# Redesigning a nanobody against a bacterial cytidylyltransferase

The surface this nanobody covers combines a greasy patch, built from loops and short stretches of helix, with a polar helix bearing asparagine and lysines. It belongs to 2-C-methyl-D-erythritol 4-phosphate cytidylyltransferase from Thermodesulfobacteriota.

Target sequence: MGEYIPKQFLLLKEKPVLWHTLYAFQCSAAIDEILLVINPDWEQESNNIAKKFSKVKYVVFGGKTRQASVWAGLEAIEHTDIVLIHDGVRPFVSKNLIERVIKGVYKWEAVVPVLPVKETIKWVEGEIIKKTIPRHVLYSAQTPQGFKYLLLKEAYEEAQKQKRDFTDDASLLENRGTKVHVVSGESYNIKITTPEDLKWAQVILSCG

Starting nanobody: EVQLVESGGGLVQAGGSLRLSCVASGINIRYNLMAWYRQPPGNERDWVATIYILQLLYADSVKGRFTVSRDNAKNTLYLQMNSLEPEDTATYYCWDDDDEIWGQGTLVTVSS

This is the structural model for those sequences.
Amino acid sequence: MGEYIPKQFLLLKEKPVLWHTLYAFQCSAAIDEILLVINPDWEQESNNIAKKFSKVKYVVFGGKTRQASVWAGLEAIEHTDIVLIHDGVRPFVSKNLIERVIKGVYKWEAVVPVLPVKETIKWVEGEIIKKTIPRHVLYSAQTPQGFKYLLLKEAYEEAQKQKRDFTDDASLLENRGTKVHVVSGESYNIKITTPEDLKWAQVILSCG
Amino acid sequence: EVQLVESGGGLVQAGGSLRLSCVASGINIRYNLMAWYRQPPGNERDWVATIYILQLLYADSVKGRFTVSRDNAKNTLYLQMNSLEPEDTATYYCWDDDDEIWGQGTLVTVSS
Repeated sequence: MGEYIPKQFLLLKEKPVLWHTLYAFQCSAAIDEILLVINPDWEQESNNIAKKFSKVKYVVFGGKTRQASVWAGLEAIEHTDIVLIHDGVRPFVSKNLIERVIKGVYKWEAVVPVLPVKETIKWVEGEIIKKTIPRHVLYSAQTPQGFKYLLLKEAYEEAQKQKRDFTDDASLLENRGTKVHVVSGESYNIKITTPEDLKWAQVILSCG
Repeated sequence: EVQLVESGGGLVQAGGSLRLSCVASGINIRYNLMAWYRQPPGNERDWVATIYILQLLYADSVKGRFTVSRDNAKNTLYLQMNSLEPEDTATYYCWDDDDEIWGQGTLVTVSS
């Protein structure tokens, strides 16, 4: 078979990672509705999880890239003031972080949670260090990333016309010259991308 | 309507083997998070094993002795229990986590 298991379906304390992510948003009073963007190849598995959460109002098919998937979600929204874009494999987003991002959107219209980079960053070419990058201005971005809906939608429409790909939602706005503000992220708000991340996820659940 | 029906329980000597079956109707178990639980006499239900997609998980107490599997064509979940110990005596239940449905249970008694 050789099947690859998408990270959102990896079991964490007997529930899929995606279940934990949806649970965090379901339990936040600051969240009105959830739109889940899914891979059509995993539709039944995704629907089985989504049906457990009353705030999941929409399930839509995504595209081949993250940007295409977010755009599919934005197109399906009829009306909203604020949208949060969140990785389905960040199951430990806190209520406080969600609220901090939302408050930031009311103040600044575009907000990204960040953590300062702790490690020295080296630019490497081949096997040779070329440069040490000054870390005092370097931050790692997390999700949820928060935006006024129309602001983000207009940025996505422009990106579609230009056929350009970006690594996150904030970068689309940066490309247009729009100011994107930061708020503090959280060290436990990890993205599960490796087997080691799953081990960390088990430890985080044990402390909770 | 979703139903889960376990079978295959019985009396077995310590060191013996049994295979439990759970026939599902009203769902397609291929897509579901399915599990086995057991309830020892006078105790709470304990998790035993889970099968989901390509993932098989086992409680520490049964690792290496029990194997969970499924036959999608027969819509049936299995628990192969080897090297049974008296501590394995319990009513065994099939669980469909997605629909939150329990089977009726099948009793396994392991004599010393």

Residues are numbered sequentially along each chain, not by an antibody scheme. The binder's CDR2 loop covers target Phe9, Leu11 and Trp42, CDR1 meets target Gln44 and Asn48, and the acidic CDR3 faces target Lys15, Lys51 and Lys52.

All structures and outcomes here are computed predictions about the interface, not measurements. Each variant adds mutations to the best binder so far, the incumbent, and is compared with it.

## Aspartate in place of Asn32, valine in place of Ile53, tryptophan in place of Asp97

Asn32 hydrogen-bonds to target Asn48, Ile53 rests against target Phe9, Trp42 and Glu45, and Asp97 forms salt bridges with target Lys15 and Lys52. Predicted binding goes down. Asp32 keeps its bond, and Trp97 exchanges the salt bridges for packing on target Lys15, Pro16, Trp19 and Lys52. The shorter Val53 reaches only Trp42, which may explain part of the loss.

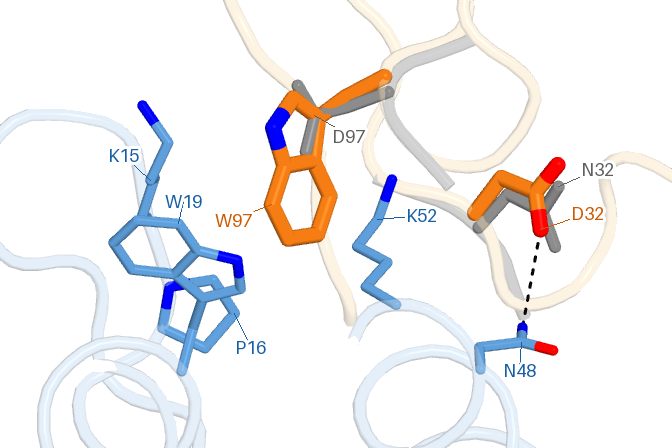
Tryptophan at 97 and aspartate at 32 near target Lys15, Trp19, Asn48 and Lys52, with old side chains gray, new ones orange and target residues blue. Only one of the repeated predictions is pictured each time, with dashes for its possible hydrogen bonds; a bond that most other predictions lack is treated as absent in the text.

## Lysine in place of Leu33, glycine in place of Leu57, serine in place of Asp98

These residues touch target Pro16, Leu11 and Asn48, respectively. Following the mutations, the nanobody is predicted to bind more weakly. Lys33 bonds to the backbone of target Glu14, Gly57 makes no lasting contact, and Ser98 stays against Asn48. Giving up two hydrophobic contacts is the likely cost.

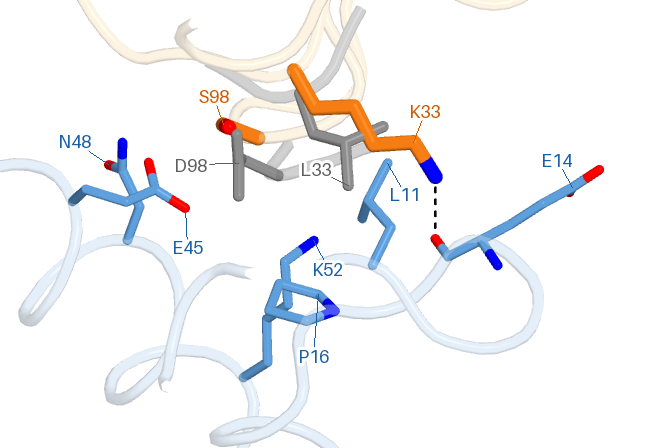
Serine at 98 and lysine at 33 near target Glu14, Pro16 and Asn48.

## Threonine in place of Asn32, glutamine in place of Asp97, leucine in place of Asp98

Asn32 and Asp98 both meet target Asn48, while Asp97 pairs with two target lysines. The combination is a large predicted loss for binding. No reliable pose emerges, so contacts cannot say which mutation is responsible.

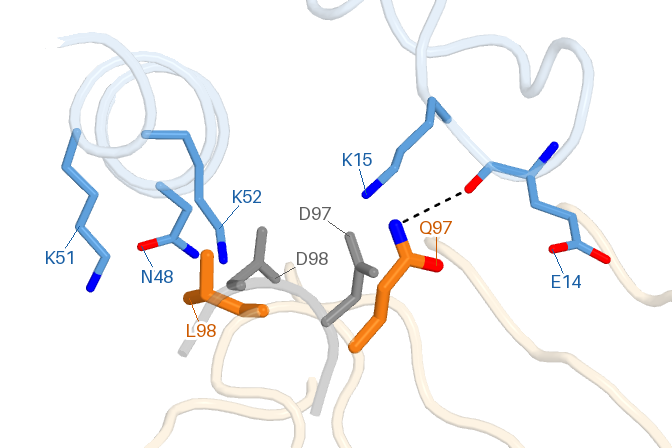
Leucine at 98 and glutamine at 97, with target Lys15, Asn48 and Lys52.

## Leucine in place of Asp99

Asp99 forms a salt bridge with target Lys51. With this single mutation, predicted binding weakens. Leu99 only grazes the lysine, and binder Tyr31 loses its backbone bond to target Asn48. Leucine resembles aspartate in shape but lacks its charge, so the ion pair probably matters.

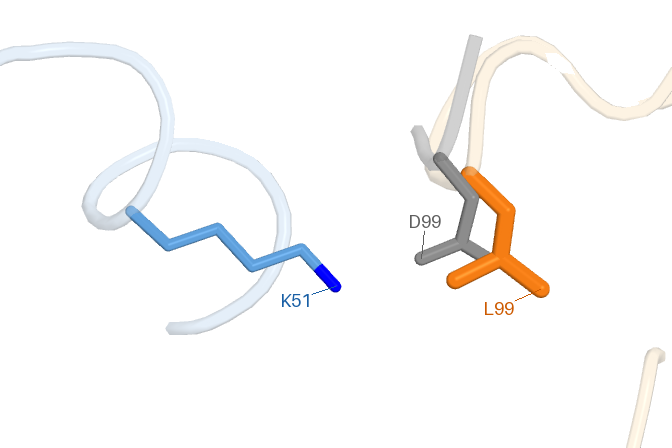
Leucine at 99 beside target Lys51.

## Valine in place of Ile53, isoleucine in place of Asp98 and Asp99

Ile53 sits on the target's aromatic pair, Phe9 and Trp42, and the aspartates meet target Asn48 and Lys51. The modelled result is a large regression from the incumbent. The complex cannot be placed confidently, though hydrophobic side chains seem poorly suited to the polar helix.

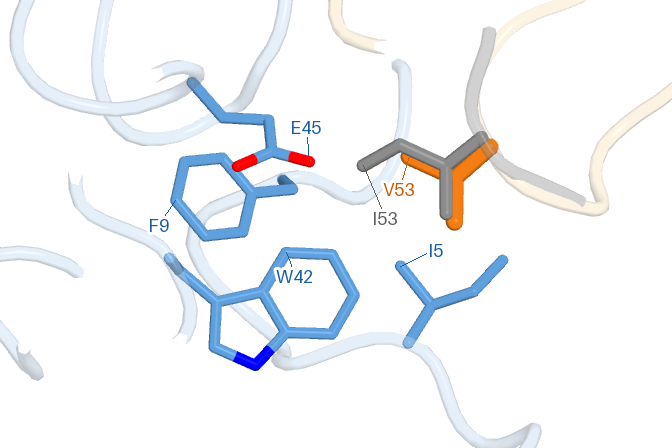
Valine at 53, with target Phe9, Trp42 and Glu45.

## Serine in place of Asp98

Asp98 lies against target Asn48 and has no salt bridge. In the prediction, this mutation favors complex formation, and the variant becomes the incumbent. Ser98 touches the same residue, so the contacts do not explain the gain. A small, neutral side chain may be easier to bury than an unpaired charge. The earlier loss with Ser98 probably came from its accompanying mutations.

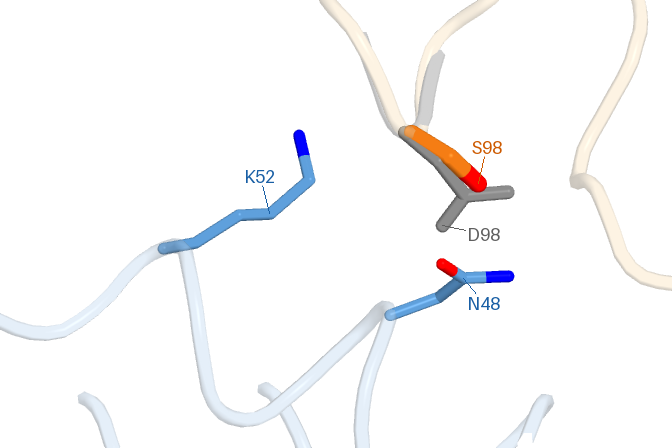
Serine at 98 near target Asn48 and Lys52.

## Asparagine in place of Tyr31, glycine in place of Asp97 and Ser98

Tyr31 packs against target Gln44 and bonds through its backbone to target Asn48. Asp97 holds its two salt bridges, and Ser98 touches Asn48. Predicted binding falls sharply, and no dependable pose is found. Adjacent glycines may loosen CDR3 as well as remove contacts.

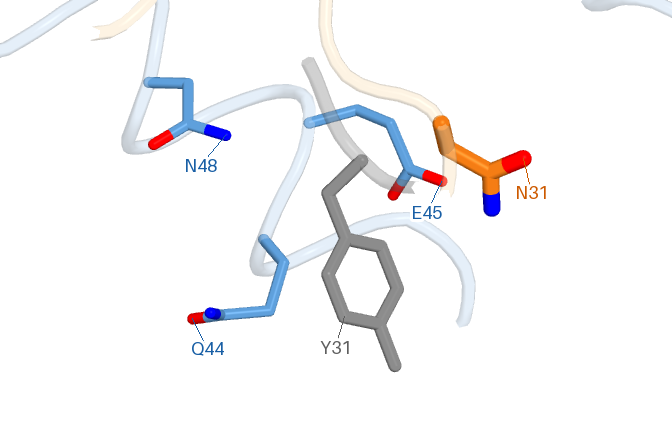
Asparagine at 31, laid onto the incumbent's pose, near target Gln44, Glu45 and Asn48.

## Histidine in place of Asn32, phenylalanine in place of Tyr52, leucine in place of Ile53

Asn32 bonds to target Asn48, Tyr52 covers target Phe9, Leu11 and Pro16, and Ile53 touches target Phe9 and Trp42. After these mutations the nanobody is expected to bind more strongly, and all three are carried forward. His32 packs against Asn48, while Phe52 and Leu53 keep their predecessors' partners and add target Glu45. Binder Leu33 also settles on Pro16, although Leu54 leaves target Ile5. A closer fit over the greasy patch is plausible, but the credit is shared.

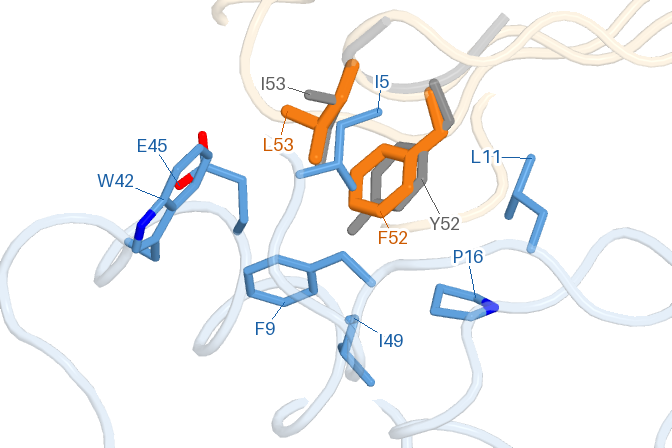
Phenylalanine at 52 and leucine at 53 among target Phe9, Leu11, Pro16, Trp42 and Glu45.

## Asparagine in place of Leu54

Leu54 touches target Glu3. The mutation is predicted to be roughly binding-neutral and is not kept. Asn54 hydrogen-bonds to Glu3, and binder Leu53 picks up target Ile5. At this edge of the interface, polar and nonpolar contacts seem about equally useful.

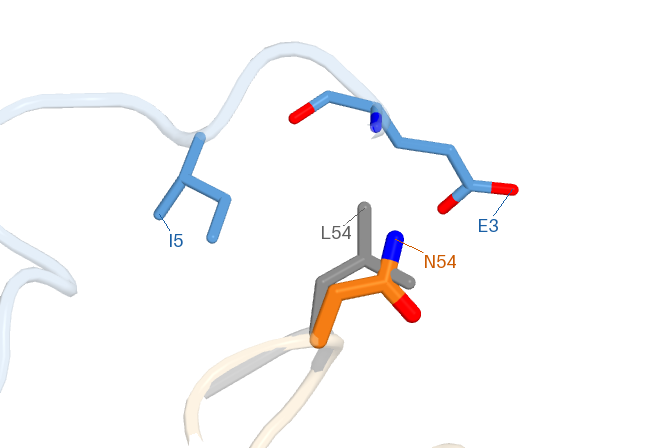
Asparagine at 54 near target Glu3 and Ile5.

## Asparagine in place of His32, threonine in place of Leu33, isoleucine in place of Leu53

His32 contacts target Asn48, Leu33 target Pro16, and Leu53 target Phe9, Trp42 and Glu45. Computed binding weakens greatly. Asn32 bonds to Asn48, Ile53 trades Glu45 for target Ile5, and Thr33 scarcely reaches Pro16. Two mutations undo part of the previous gain, and the short threonine probably leaves a gap.

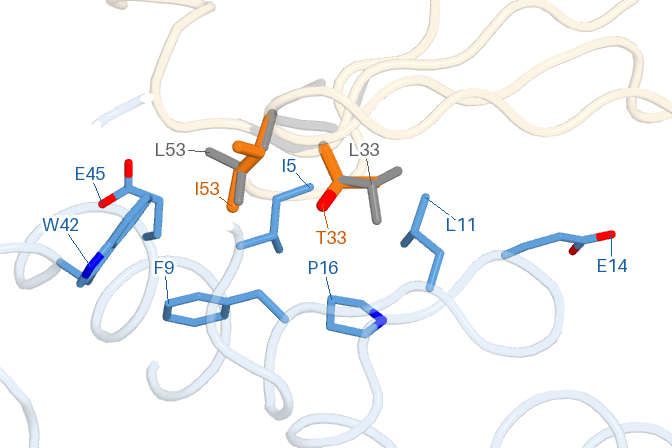
Isoleucine at 53 and threonine at 33 near target Phe9, Pro16, Trp42 and Glu45.

## Methionine in place of Leu33, isoleucine in place of Leu57, phenylalanine in place of Asp97

Leu33 rests on target Pro16 and Leu57 on target Leu11 and Glu14, while Asp97 pairs with target Lys15 and Lys52. The prediction is a regression from the incumbent. Met33 and Ile57 retain the same partners, and Phe97 replaces the salt bridges with packing on both lysines and target Trp19. The contacts identify no clear culprit.

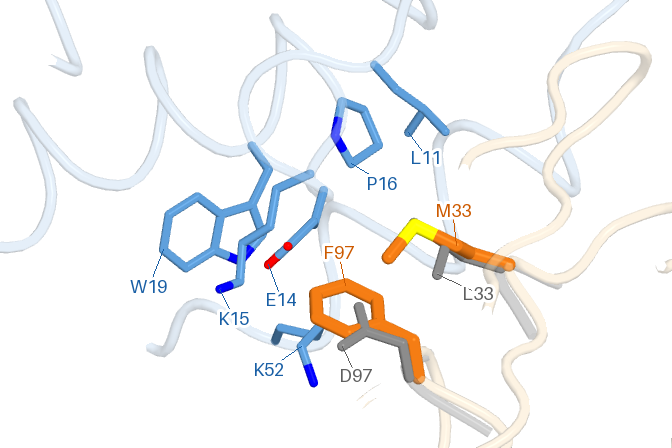
Phenylalanine at 97 and methionine at 33 near target Lys15, Pro16, Trp19 and Lys52.

## Valine in place of Thr50, threonine in place of Leu53, arginine in place of Leu57

Thr50 brushes target Leu11 and Glu14, Leu57 packs against both, and Leu53 covers target Phe9, Trp42 and Glu45. These mutations are predicted to strongly disfavor complex formation. Val50 remains marginal, Arg57 keeps only Leu11, and Thr53 just skims target Ile5 and Trp42. Uncovering the aromatic pair is probably costly.

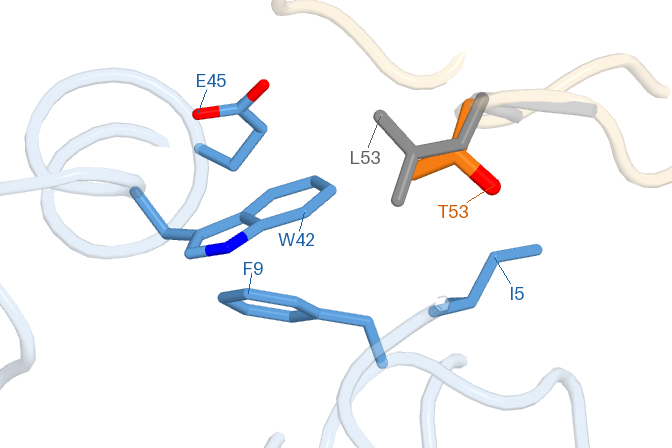
Threonine at 53 near target Ile5, Phe9, Trp42 and Glu45.

## Valine in place of Ile29, histidine in place of Tyr31, phenylalanine in place of Asp97

Ile29 has no persistent target contact. Tyr31 lies against target Gln44 and Glu45, and Asp97 pairs with target Lys15 and Lys52. Predicted binding goes up, and this variant becomes the incumbent.

Val29 also stays clear of the target. His31 adds a hydrogen bond to Glu45, and binder His32 and Ser98 gain bonds to target Asn48. Phe97 packs against target Trp19 and both lysines, whose long hydrocarbon stems can support a ring. Because Phe97 also appears in a losing variant, the gain cannot be assigned to it alone.

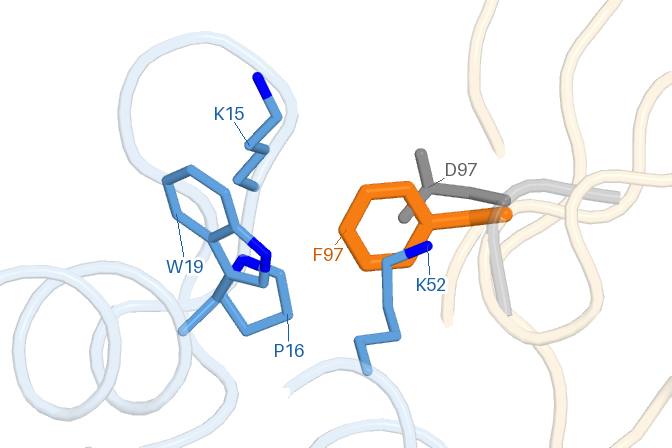
Phenylalanine at 97 among target Lys15, Pro16, Trp19 and Lys52.

## Tyrosine in place of His31, asparagine in place of His32, aspartate in place of Ser98

His31 bonds to target Glu45, His32 to the side chain of target Asn48, and Ser98 to its backbone. Following these reversions, the nanobody is predicted to bind more weakly. Asn32 keeps a bond to Asn48, but Tyr31 and Asp98 lose the side-chain bonds of their predecessors. The thinner polar network is a likely cause.

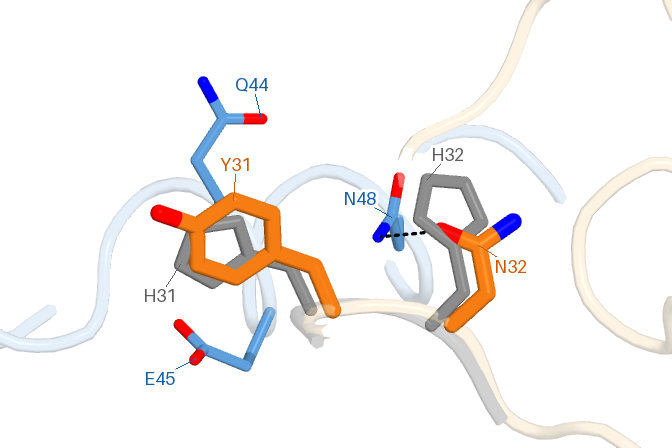
Tyrosine at 31 and asparagine at 32 near target Gln44, Glu45 and Asn48.

## Proline in place of Thr50, leucine in place of Phe97, glutamine in place of Ser98

Thr50 makes only glancing contact, Phe97 lies against target Lys15, Trp19 and Lys52, and Ser98 bonds to target Asn48. The set is a large predicted loss for binding, with no trustworthy pose. Proline may distort the binder's strand, and glutamine may be too bulky.

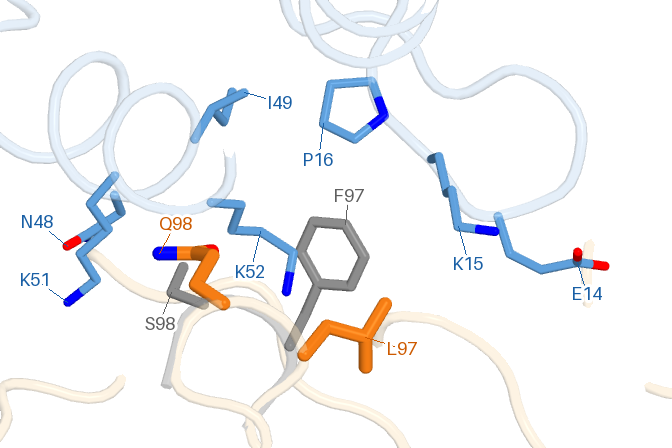
Leucine at 97 and glutamine at 98, laid onto the incumbent's pose, near target Lys15, Asn48 and Lys52.

## Tyrosine in place of Phe52, methionine in place of Leu53, glutamate in place of Asp99

Phe52 and Leu53 cover the greasy patch and both reach target Glu45, while Asp99 pairs with target Lys51. Modelled binding is much weaker. Glu99 preserves the salt bridge, but Tyr52 and Met53 both lose Glu45, and binder Ser98 loses its bond to target Asn48. Even conservative mutations seem to disturb the fit.

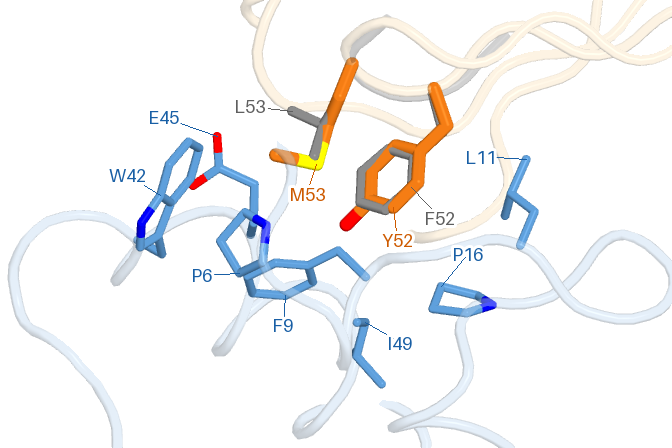
Tyrosine at 52 and methionine at 53 near target Phe9, Leu11, Trp42 and Glu45.

## Tyrosine in place of Phe52, aspartate in place of Phe97, asparagine in place of Asp99

Phe52 touches target Phe9, Leu11, Pro16 and Glu45. Phe97 lies on target Trp19 and two lysines, and Asp99 pairs with target Lys51. The variant is a predicted step back from the incumbent. Asp97 regains its salt bridges but leaves Trp19, Tyr52 loses Glu45, and Asn99 offers Lys51 only a hydrogen bond. Binder His32 and Ser98 also lose their bonds to target Asn48. The restored ion pairs apparently cannot compensate.

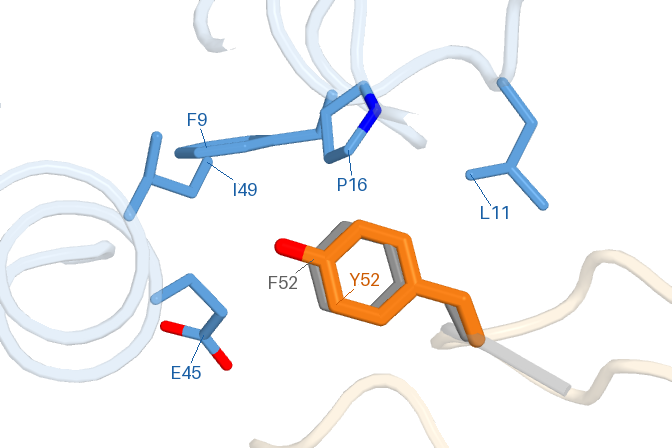
Tyrosine at 52 near target Phe9, Leu11, Pro16 and Glu45.

## Tyrosine in place of His31, glycine in place of Leu54, aspartate in place of Ser98

His31 bonds to target Glu45, Leu54 touches target Ile5, and Ser98 bonds to target Asn48. In the model, these mutations disfavor complex formation. All three interactions disappear, as does the bond from binder His32 to Asn48. Tyr31 and Asp98 again accompany a loss, which suggests that the polar network matters.

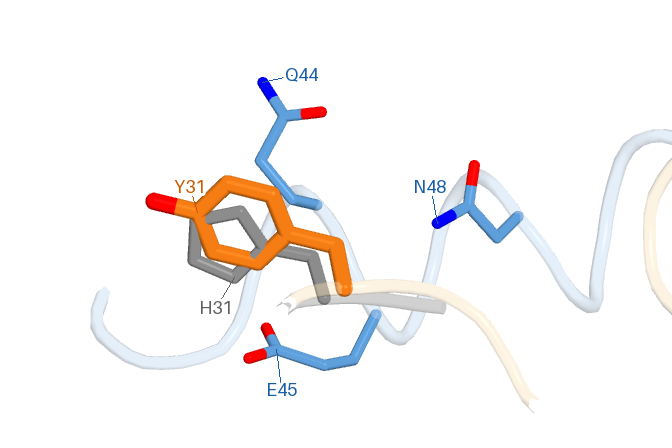
Tyrosine at 31 near target Gln44, Glu45 and Asn48.

## What the target asks of a binder

The best design carries Val29, His31, His32, Phe52, Leu53, Phe97 and Ser98. Its interface is confidently modelled, and its predicted binding is far better than that of the starting nanobody.

Final nanobody: EVQLVESGGGLVQAGGSLRLSCVASGINVRHHLMAWYRQPPGNERDWVATIFLLQLLYADSVKGRFTVSRDNAKNTLYLQMNSLEPEDTATYYCWDFSDEIWGQGTLVTVSS

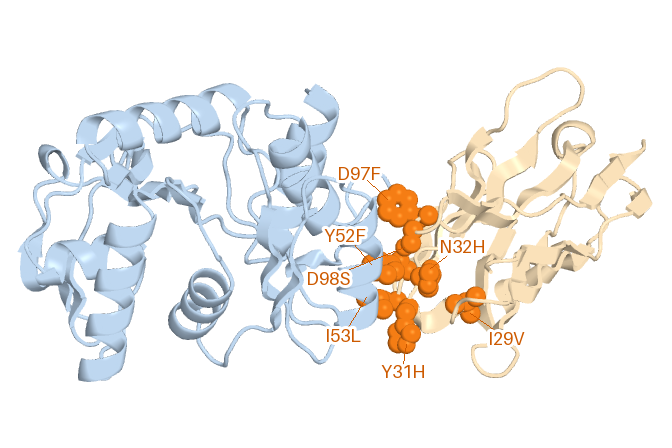
The final complex, with the target pale blue, the binder pale orange and side chains that differ from the start as orange spheres.

Over target Phe9, Leu11, Pro16 and Trp42, the predictions favor well-fitted hydrophobic side chains: binder Leu33, Phe52, Leu53 and Leu57. Binder Gln55, never varied, bonds to the target backbone here, while position 54 tolerates asparagine. Phenylalanine at 97 can occupy the space between target Trp19 and the stems of Lys15 and Lys52.

Along the polar helix, the predictions favor histidines at 31 and 32 and serine at 98, bonding to target Glu45 and Asn48. Binder Asp99 and Glu100 supply negative charges for target Lys51 and Lys52.

The predictions argue against a hydrophobic residue at 99, against shortening the side chains at 33, 53 or 57, and against bulk or glycine at 98. Only the mutations to Ser98, Leu99 and Asn54 are tested alone, so the other preferences are inferred from combinations.